Client: The target is a protein-tyrosine-phosphatase from Deinococcus.

Target sequence: MNSIQNPLRIAWIEDGPPRCPGRLGLTIAPGKKGQGHELRHDRDLTTDLGYLKEQGVTLLVNLMQQDEMQRWHMDDYHAEAARLGLNVRHHPIPDVKTPTDDAAFHALVQDLRDRLRHGETIVIHCLGGLGRSGMLAACLLVQSGLNAHDAIALVRHCRGPRAVEADQPRYVETYARTHTC

Starting minibinder sequence: QRRTFREEAIRFYRRLKKKYPGYSLRVIYALAFYKARRRFGGDDDDYDEEELFDFLDDYRRRQ

Predicted structure:
């Protein structure tokens, strides 16, 4: 699938947390090239980042590791986002894993929630927009008042049943017990 | 005693609406259908999302 005939699909989490005028979405890696789980991708990075800007995205959160980005031919990612005036927060998480620095991840969740409260449109991606991205989205929903299971259920409803993978549901459950609002 | 998919969605809607009174109806509808779908274990495609939401919205208005 290419970027011109098939604009990035953003899985919006409906209404986000209560009293949040901002918007939260999940998507696949902009410019993704190669064999995915279901489809072969031949996306254009500039086109995908431009589309995100056109949708009003004010912050793009990239959860891919640097070497992972190199393997998927995304070397120009940060330079191209800067050229287009699209703000990026890069927070690497190992694929199919959980955060390696809990304090940094929890600070990220807090910052994203504050931005959503101020009306920002935020899109999160990893490679597939399912596991790592879904885990972060679920933690944002937990911080906003959903229990862990309902947060994961909402993410999976919006993005798909494969969202929040492997040990990531357990991470969200632990986050909920230690980060009650 | 069997319940239909739609009857189960109504049951989840009632519970979730009370549990999360600050969330929009669209979020409550989405959660209700997701939880009902998981309970039935099927990939039922009889309705699109808009039709399912209209069903719960019609139910709500009649209450």
């Amino acid at each position: 699938m290419n970027s011109i005939q098939n604009p990035l699909r953003i899985a919006w989490i409906e209404d986000g947390p209560p009293r949040c005028p901002g918007r939260l979405g999940l998507t696949i890696a902009p410019g993704k090239k190669g064999q995915g789980h279901e489809l072969r991708h031949d996306r254009d990075l500039t086109t995908d980042l431009g589309y995100l800007k056109e949708q009003g995205v004010t912050l793009l959160v990239n959860l891919m590791q640097q070497d992972e980005m190199q393997r998927w031919h995304m070397d120009d990612y940060h330079a191209e986002a800067a050229r287009l005036g699209l703000n990026v927060r890069h927070h690497p998480i190992p694929d199919v894993k959980t955060p390696t620095d809990d304090a940094a991840f929890h600070a990220l969740v807090q910052d994203l929630r504050d931005r959503l409260r101020h009306g920002e449109t935020i899109v999160i991606h990893c490679l597939g927009g399912l596991g790592r991205s879904g885990m972060l989205a679920a933690c944002l929903l937990v911080q906003s008042g959903l229990n862990a299971h309902d947060a994961i259920a909402l993410v999976r409803h919006c993005r798909g049943p494969r969202a929040v993978e492997a040990d990531q549901p357990r991470y969200v459950e632990t986050y909920a017990r230690t980060h009650t609002c | 005693q069997r319940r239909t998919f739609r009857e189960e969605a109504i049951r989840f809607y009632r519970r979730l609406k009370k549990k999360y009174p600050g969330y929009s109806l669209r979020v409550i509808y989405a959660l209700a259908f997701y939880k009902a779908r998981r309970r039935f274990g099927g990939d039922d495609d009889d309705y699109d999302e808009e039709e399912l939401f209209d069903f719960l919205d019609d139910y709500r208005r009649r209450q």

Consultant: All structures and binding changes here are computed predictions, not laboratory measurements.

Client: The first design has Y20H and R26S. Binder loop residue Y20 lies against target L146 and D150, hydrogen-bonding to D150 and the N147 backbone, while R26 in helix 2 grazes target D15. Is predicted affinity enhanced over the start?

Consultant: No, predicted affinity is comparable, so the start remains the working design. H20 hydrogen-bonds to target N147, and S26 to target E14. Binder Y23 takes over the hydrogen bonds Y20 made, which may cushion the change.

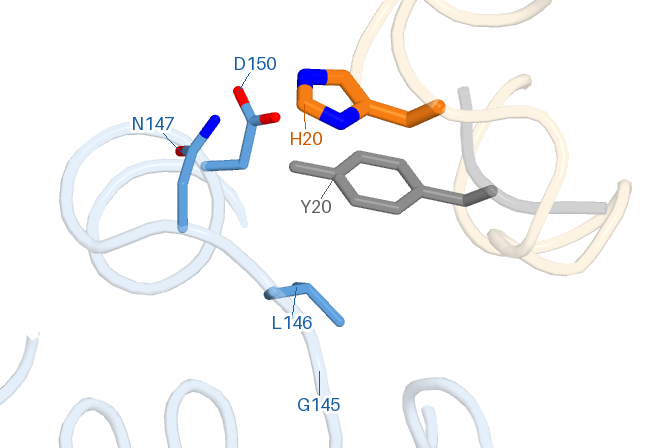
Y20H beside target L146, N147 and D150, with the old side chain gray, the new one orange and target residues blue. Throughout, dashed lines are the polar contacts of just the one model drawn; the description keeps to bonds found in a majority of the models.

Client: In the binder's loop, Y23 rests on target P18 and L146 and hydrogen-bonds to the S144 backbone. What's Y23M likely to do to binding?

Consultant: Likely diminish it. The variant cannot be placed reliably on the target. Methionine lacks a polar tip, which this position may prefer.

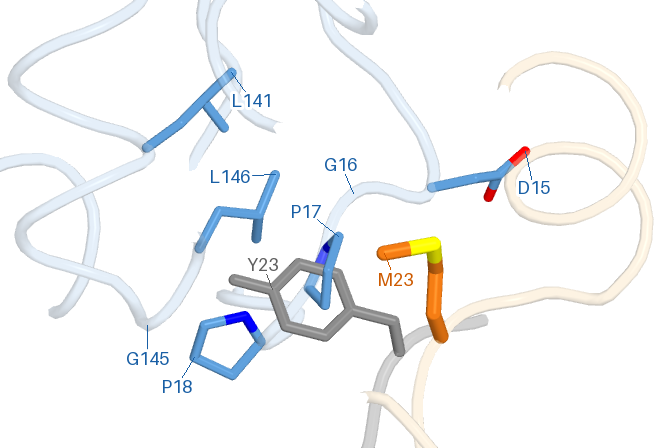
Y23M with target P17, P18 and L146.

Client: My colleague thinks the design with Y23H, S24N and Y34N is predicted to bind more poorly. Besides Y23, these replace S24, which touches target D15, and Y34 in helix 2, which lies on target A153, R156 and H157. Is my colleague right?

Consultant: Yes, the prediction agrees with your colleague. No dependable complex emerges, and with three contacting residues changed together, the loss cannot be assigned to one.

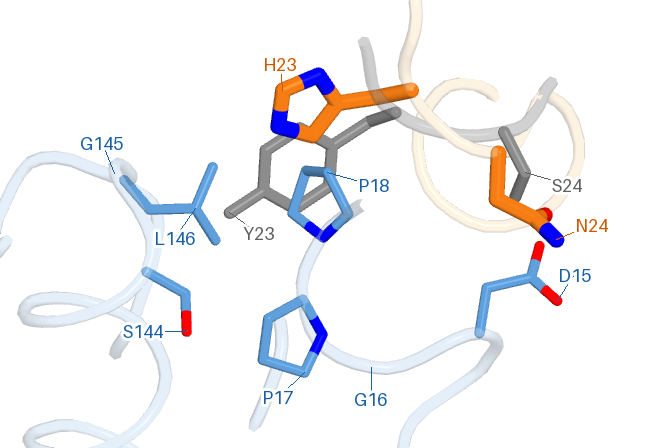
Y23H and S24N laid onto the earlier pose, near target D15, P18 and L146.

Client: Tell me whether Y34F alone, at that contact with target A153, R156 and H157, gains or loses computed affinity.

Consultant: It loses predicted affinity, and its placement is uncertain. Only the hydroxyl is removed, but Y34 shows no hydrogen bond to the target, so the contacts don't explain this.

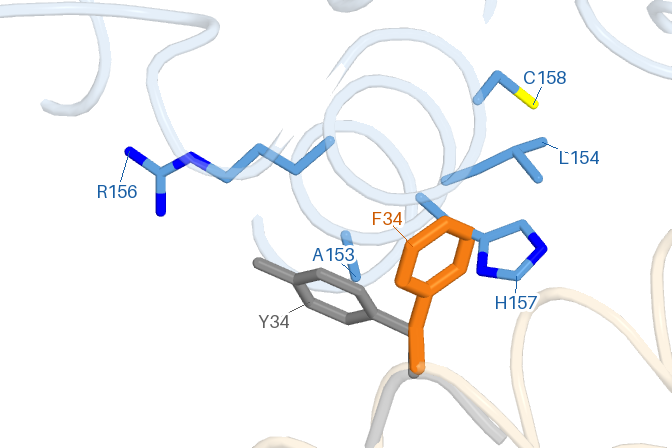
Y34F laid onto the earlier pose, near target A153, R156 and H157.

Client: Does Y34K, replacing the same ring against the target helix, show enhanced modelled affinity over the working design?

Consultant: No, predicted affinity is diminished, with no trustworthy binding geometry. Lysine may cover that surface less well, and it would bring a positive charge near target R156.

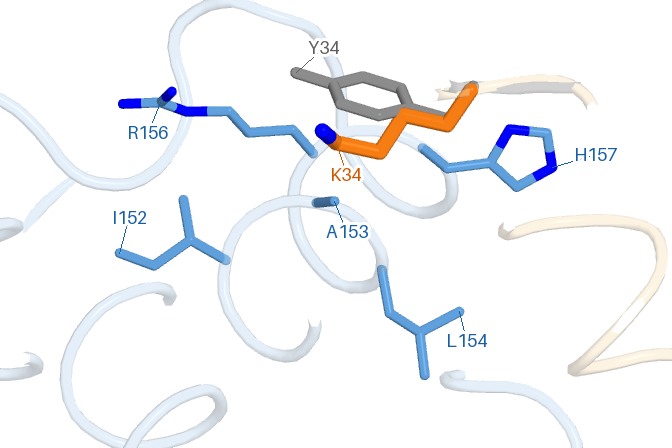
Y34K overlaid on the earlier pose, with target A153, R156 and H157.

Client: Binder K35, in helix 2, forms a salt bridge with target D150. What's K35E likely to do, paired with Y23D at the contact with target P18 and L146?

Consultant: Likely diminish binding. The complex is too uncertain to read. Glutamate would turn attraction to target D150 into repulsion, though Y23D may also contribute.

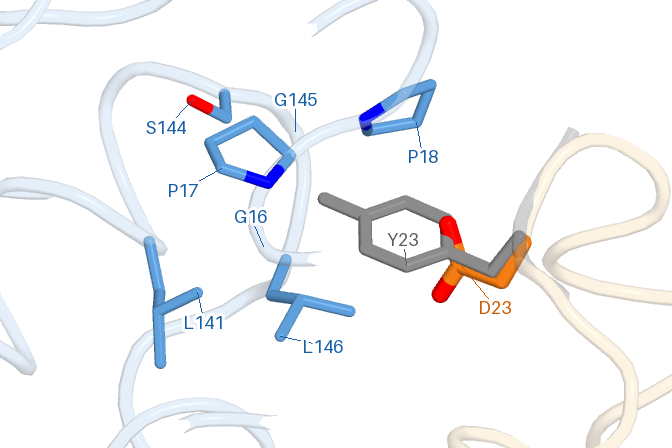
Y23D laid onto the earlier pose, near target P18, S144 and L146.

Client: My colleague expects poorer binding from Y23Q, which also replaces the tyrosine touching target P18, S144 and L146. What is your opinion?

Consultant: It is predicted to bind more strongly, and becomes the working design. Q23 keeps only the contact with target L146, and binder R38 no longer sits near the like charge of target R156. Since methionine fares worse, a polar tip at this length may suit the site, although no hydrogen bond from Q23 supports that.

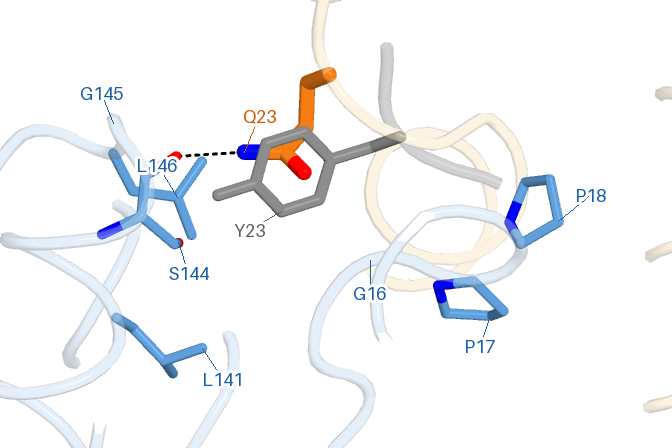
Y23Q with target P18, S144 and L146.

Client: Binder V27, in helix 2, now sits against target E14 and L154. Tell me whether V27K is expected to gain or lose affinity.

Consultant: It loses a great deal of predicted affinity, and no clear binding mode remains. A long, charged side chain probably fits poorly where compact valine meets the target's leucine, even with an acid nearby.

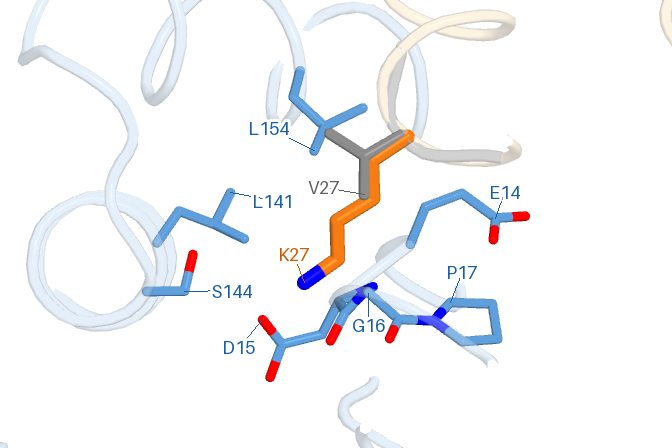
V27K laid onto the earlier pose, near target E14, D15 and L154.

Client: Binder F53, in helix 3, has no consistent contact with the target. Does F53Y enhance predicted affinity?

Consultant: No, computed affinity is comparable, and the substitution is not kept. Y53 brushes target E14 and H157, and binder F33 settles against H157, apparently adding too little to matter.

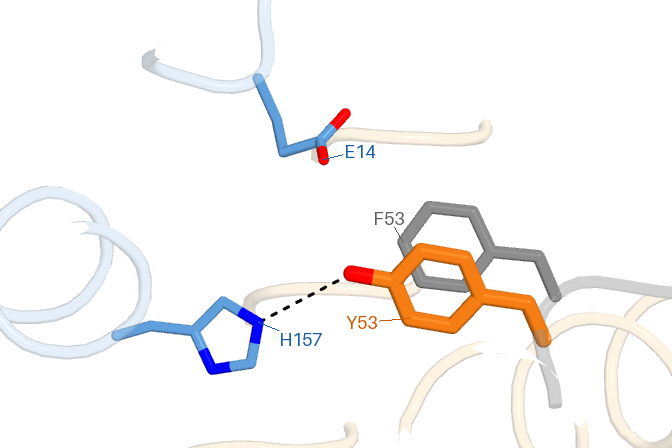
F53Y with target E14 and H157.

Client: Binder S24 now makes no lasting target contact, while E49 in helix 3 hydrogen-bonds to target H157. What are S24N and E49I likely to do?

Consultant: Likely diminish binding. N24 only skims target R19 and C20, I49 has no stable partner, and binder Y34 loses its contact with target R156. Removing the hydrogen bond is a plausible cause, but neither substitution is isolated.

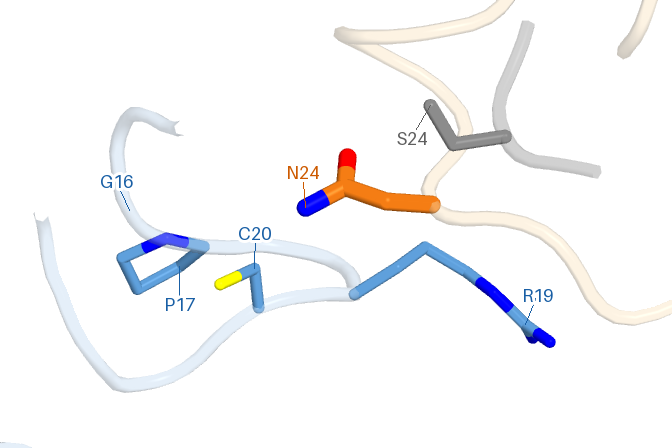
S24N with target R19 and C20.

Client: Is my colleague right that S24M with Y34F gives poorer modelled binding? They change that free loop serine and the ring on target A153, R156 and H157.

Consultant: Yes, predicted binding is far poorer, with no reliable arrangement of the partners. Y34F is already harmful alone in the starting design, so it probably contributes; the share of S24M is unknown.

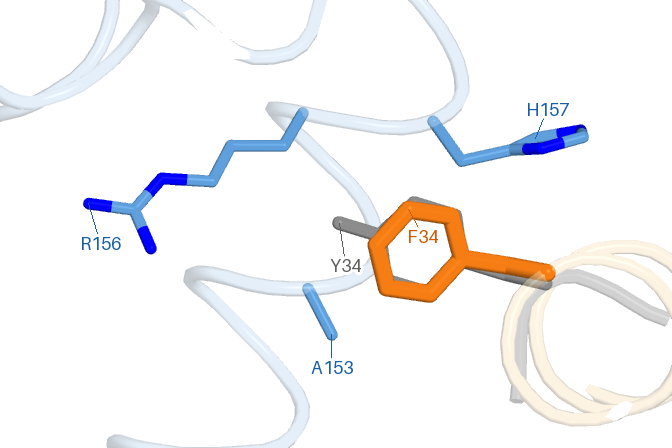
Y34F with target A153, R156 and H157.

Client: Next come Y34I, E49K and F53Y, changing that same ring, the glutamate bonded to target H157, and the phenylalanine with no regular target partner. Is computed affinity enhanced?

Consultant: Yes, predicted affinity is enhanced, and all three join Y23Q in the working design. I34 lies on target A153, L154 and H157. K49 grazes target H157, and Y53 grazes D15 and H157. Binder F33 gains contact with target H157, while binder L31 leaves A153 and L154. Branched isoleucine may fit this helix face well, and lysine may suit the nearby target acids, but the credit belongs to the combination.

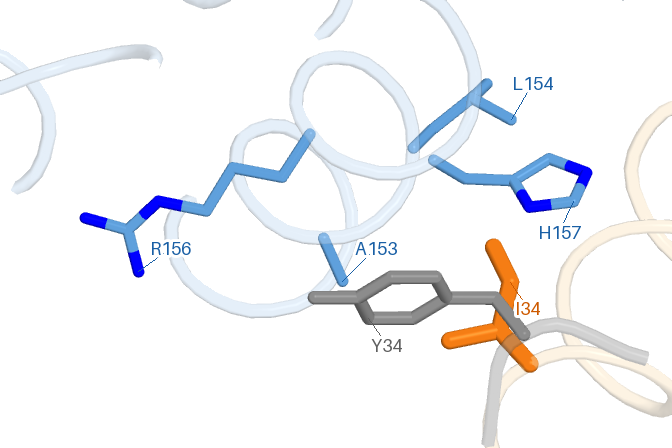
Y34I with target A153, L154 and H157.

Client: What are Y20A, I34R and Y53F likely to do? Binder Y20 now covers target G145, L146 and D150 and hydrogen-bonds to N147 and D150; I34 and Y53 sit as you describe.

Consultant: Likely diminish binding sharply. No credible complex is available to inspect. Alanine cannot supply tyrosine's ring or hydroxyl, and arginine puts bulk and charge on a largely nonpolar patch, so either could be costly.

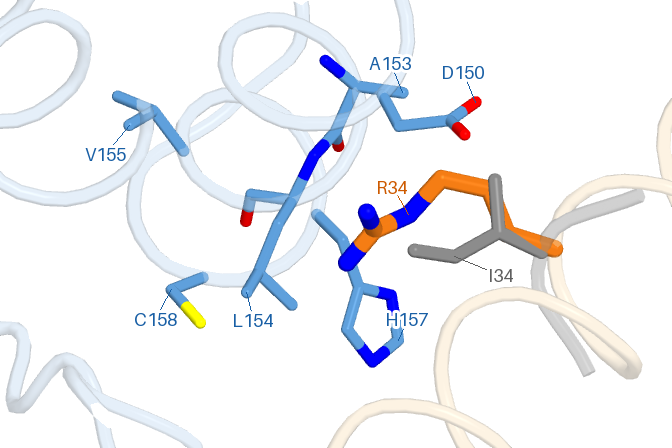
I34R laid onto the earlier pose, near target A153, L154 and H157.

Client: Binder K35 pairs with target D150, and R38, further along helix 2, lightly touches target H149 and A153. My colleague thinks K35Y with R38K weakens predicted binding. Do you agree?

Consultant: No, modelled binding is stronger, and both enter the working design. Y35 spreads over target H149, D150 and A153 and hydrogen-bonds to D150, while K38 has no persistent contact. The ring plausibly adds packing while preserving a polar link, though R38K's part cannot be separated.

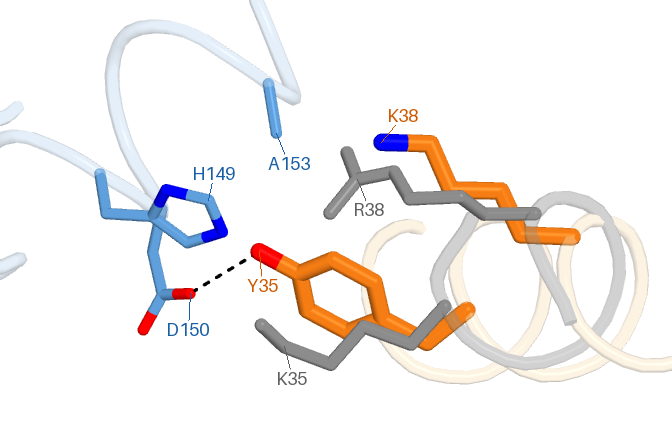
K35Y and R38K with target H149, D150 and A153.

Client: R2, in the binder's N-terminal loop, has no regular target contact. Tell me whether R2N gains or loses modelled affinity.

Consultant: Neither; predicted affinity is about unchanged, so R2 stays. N2 is also off the interface. Binder R26, A30 and Y53 gain contacts with target D15, and binder K49 loses a salt bridge it now has with target E14. These shifts may offset each other.

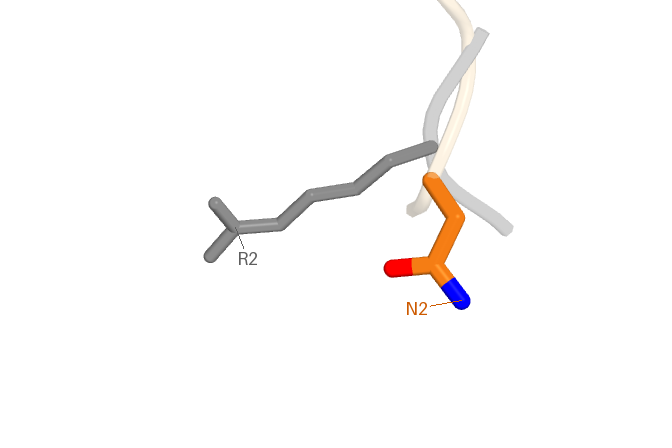
R2N, with no target residue close enough to draw.

Client: Are S24R, Y35R and Y53F expected to enhance affinity? Binder S24 now grazes target D15 and P18, Y35 covers target H149, D150 and A153, and Y53 brushes target E14.

Consultant: No, predicted affinity is diminished. R24 lies on target G16 and P17, R35 forms a salt bridge with target D150, and F53 makes no steady contact. This fits the idea that a ring at position 35 offers more than a charge pair, without isolating it.

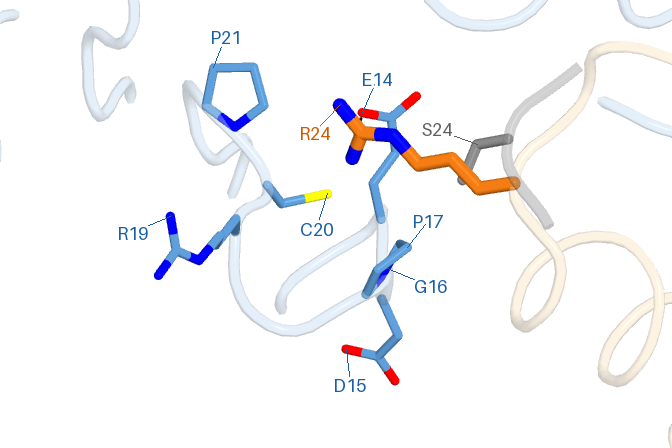
S24R with target D15, G16 and P17.

Client: Binder Q23 touches target L146, R26 forms a salt bridge with target E14, and I34 rests on target L154 and H157. What are Q23N, R26L and I34E likely to do?

Consultant: Likely diminish binding. N23 scarcely reaches target L146, L26 only grazes target E14, and E34 meets target A153 and H157. Binder A30 and L31 gain some packing, but binder Y20 loses a hydrogen bond to target N147. Both salt bridges to target E14, from binder positions 26 and 49, disappear, which may explain part of the loss.

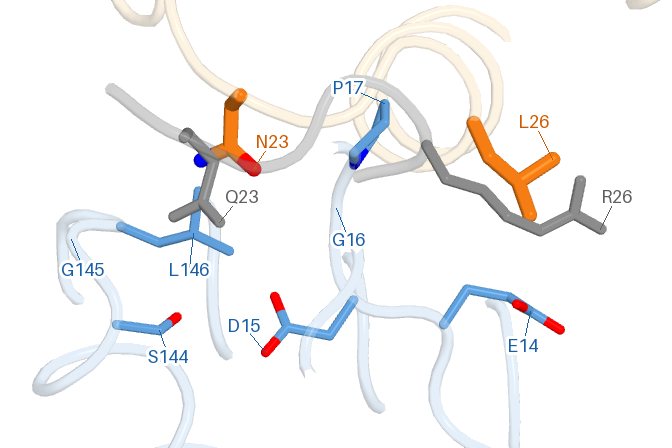
Q23N and R26L with target E14, D15 and L146.

Client: My colleague thinks predicted binding is poorer with Y20H and V27P. Binder Y20 hydrogen-bonds to target N147 and D150, and V27 now sits against target L146 and L154. Is my colleague right?

Consultant: Yes, predicted binding is much weaker. H20 touches target L146 and N147 and still bonds to D150, but P27 lies on target G16 and P17. Binder K49 and Y53 gain contacts with target D15, while R26 loses its bridge to target E14. Proline may disturb helix 2 as well as leaving the leucines. Y20H is tolerated earlier, but with Y23 there to compensate, so both substitutions could matter.

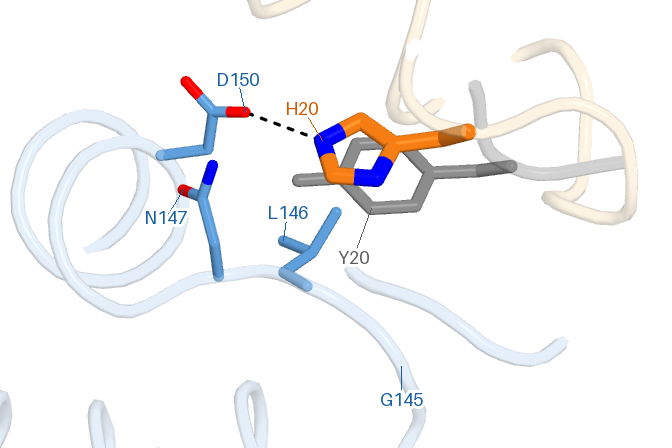
Y20H with target L146, N147 and D150.

Client: Which design is best overall?

Consultant: The one carrying Y23Q, Y34I, K35Y, R38K, E49K and F53Y. It is predicted to bind far better than the start, with a confidently modelled interface.

Final sequence: QRRTFREEAIRFYRRLKKKYPGQSLRVIYALAFIYARKRFGGDDDDYDKEELYDFLDDYRRRQ

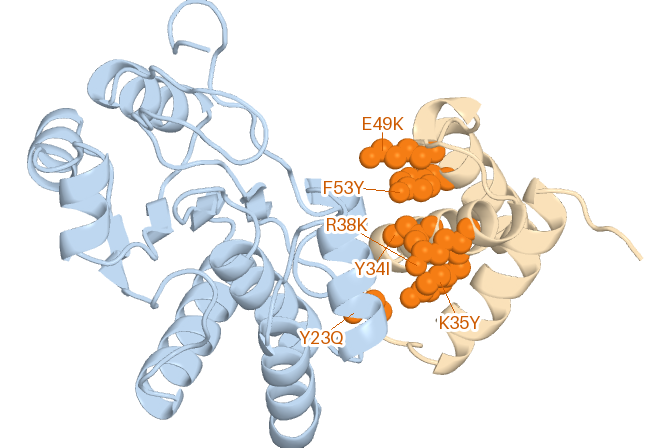
The final complex, with the target pale blue, the binder pale orange and side chains that differ from the start as orange spheres.

Client: What does this target want from a binder?

Consultant: The predictions favor nonpolar packing on target L146 and L154, bordered by partners for its acids. Compact, branched V27 and I34 on the binder cover those leucines, with Q23 also touching L146. Target D150 takes hydrogen bonds from binder tyrosines 20 and 35, a salt bridge from K19 and packing from L31. Target E14 pairs with the binder's positive R26 and K49, while target H157 rests against binder F33 and I34 and hydrogen-bonds to R37.

Single substitutions in the binder argue against lysine at 27 or 34, phenylalanine at 34 and methionine at 23. Less certainly, since the evidence comes from combinations, the predictions disfavor alanine at 20, proline at 27, charged residues at 34 or 35, and giving up the salt bridges to target E14.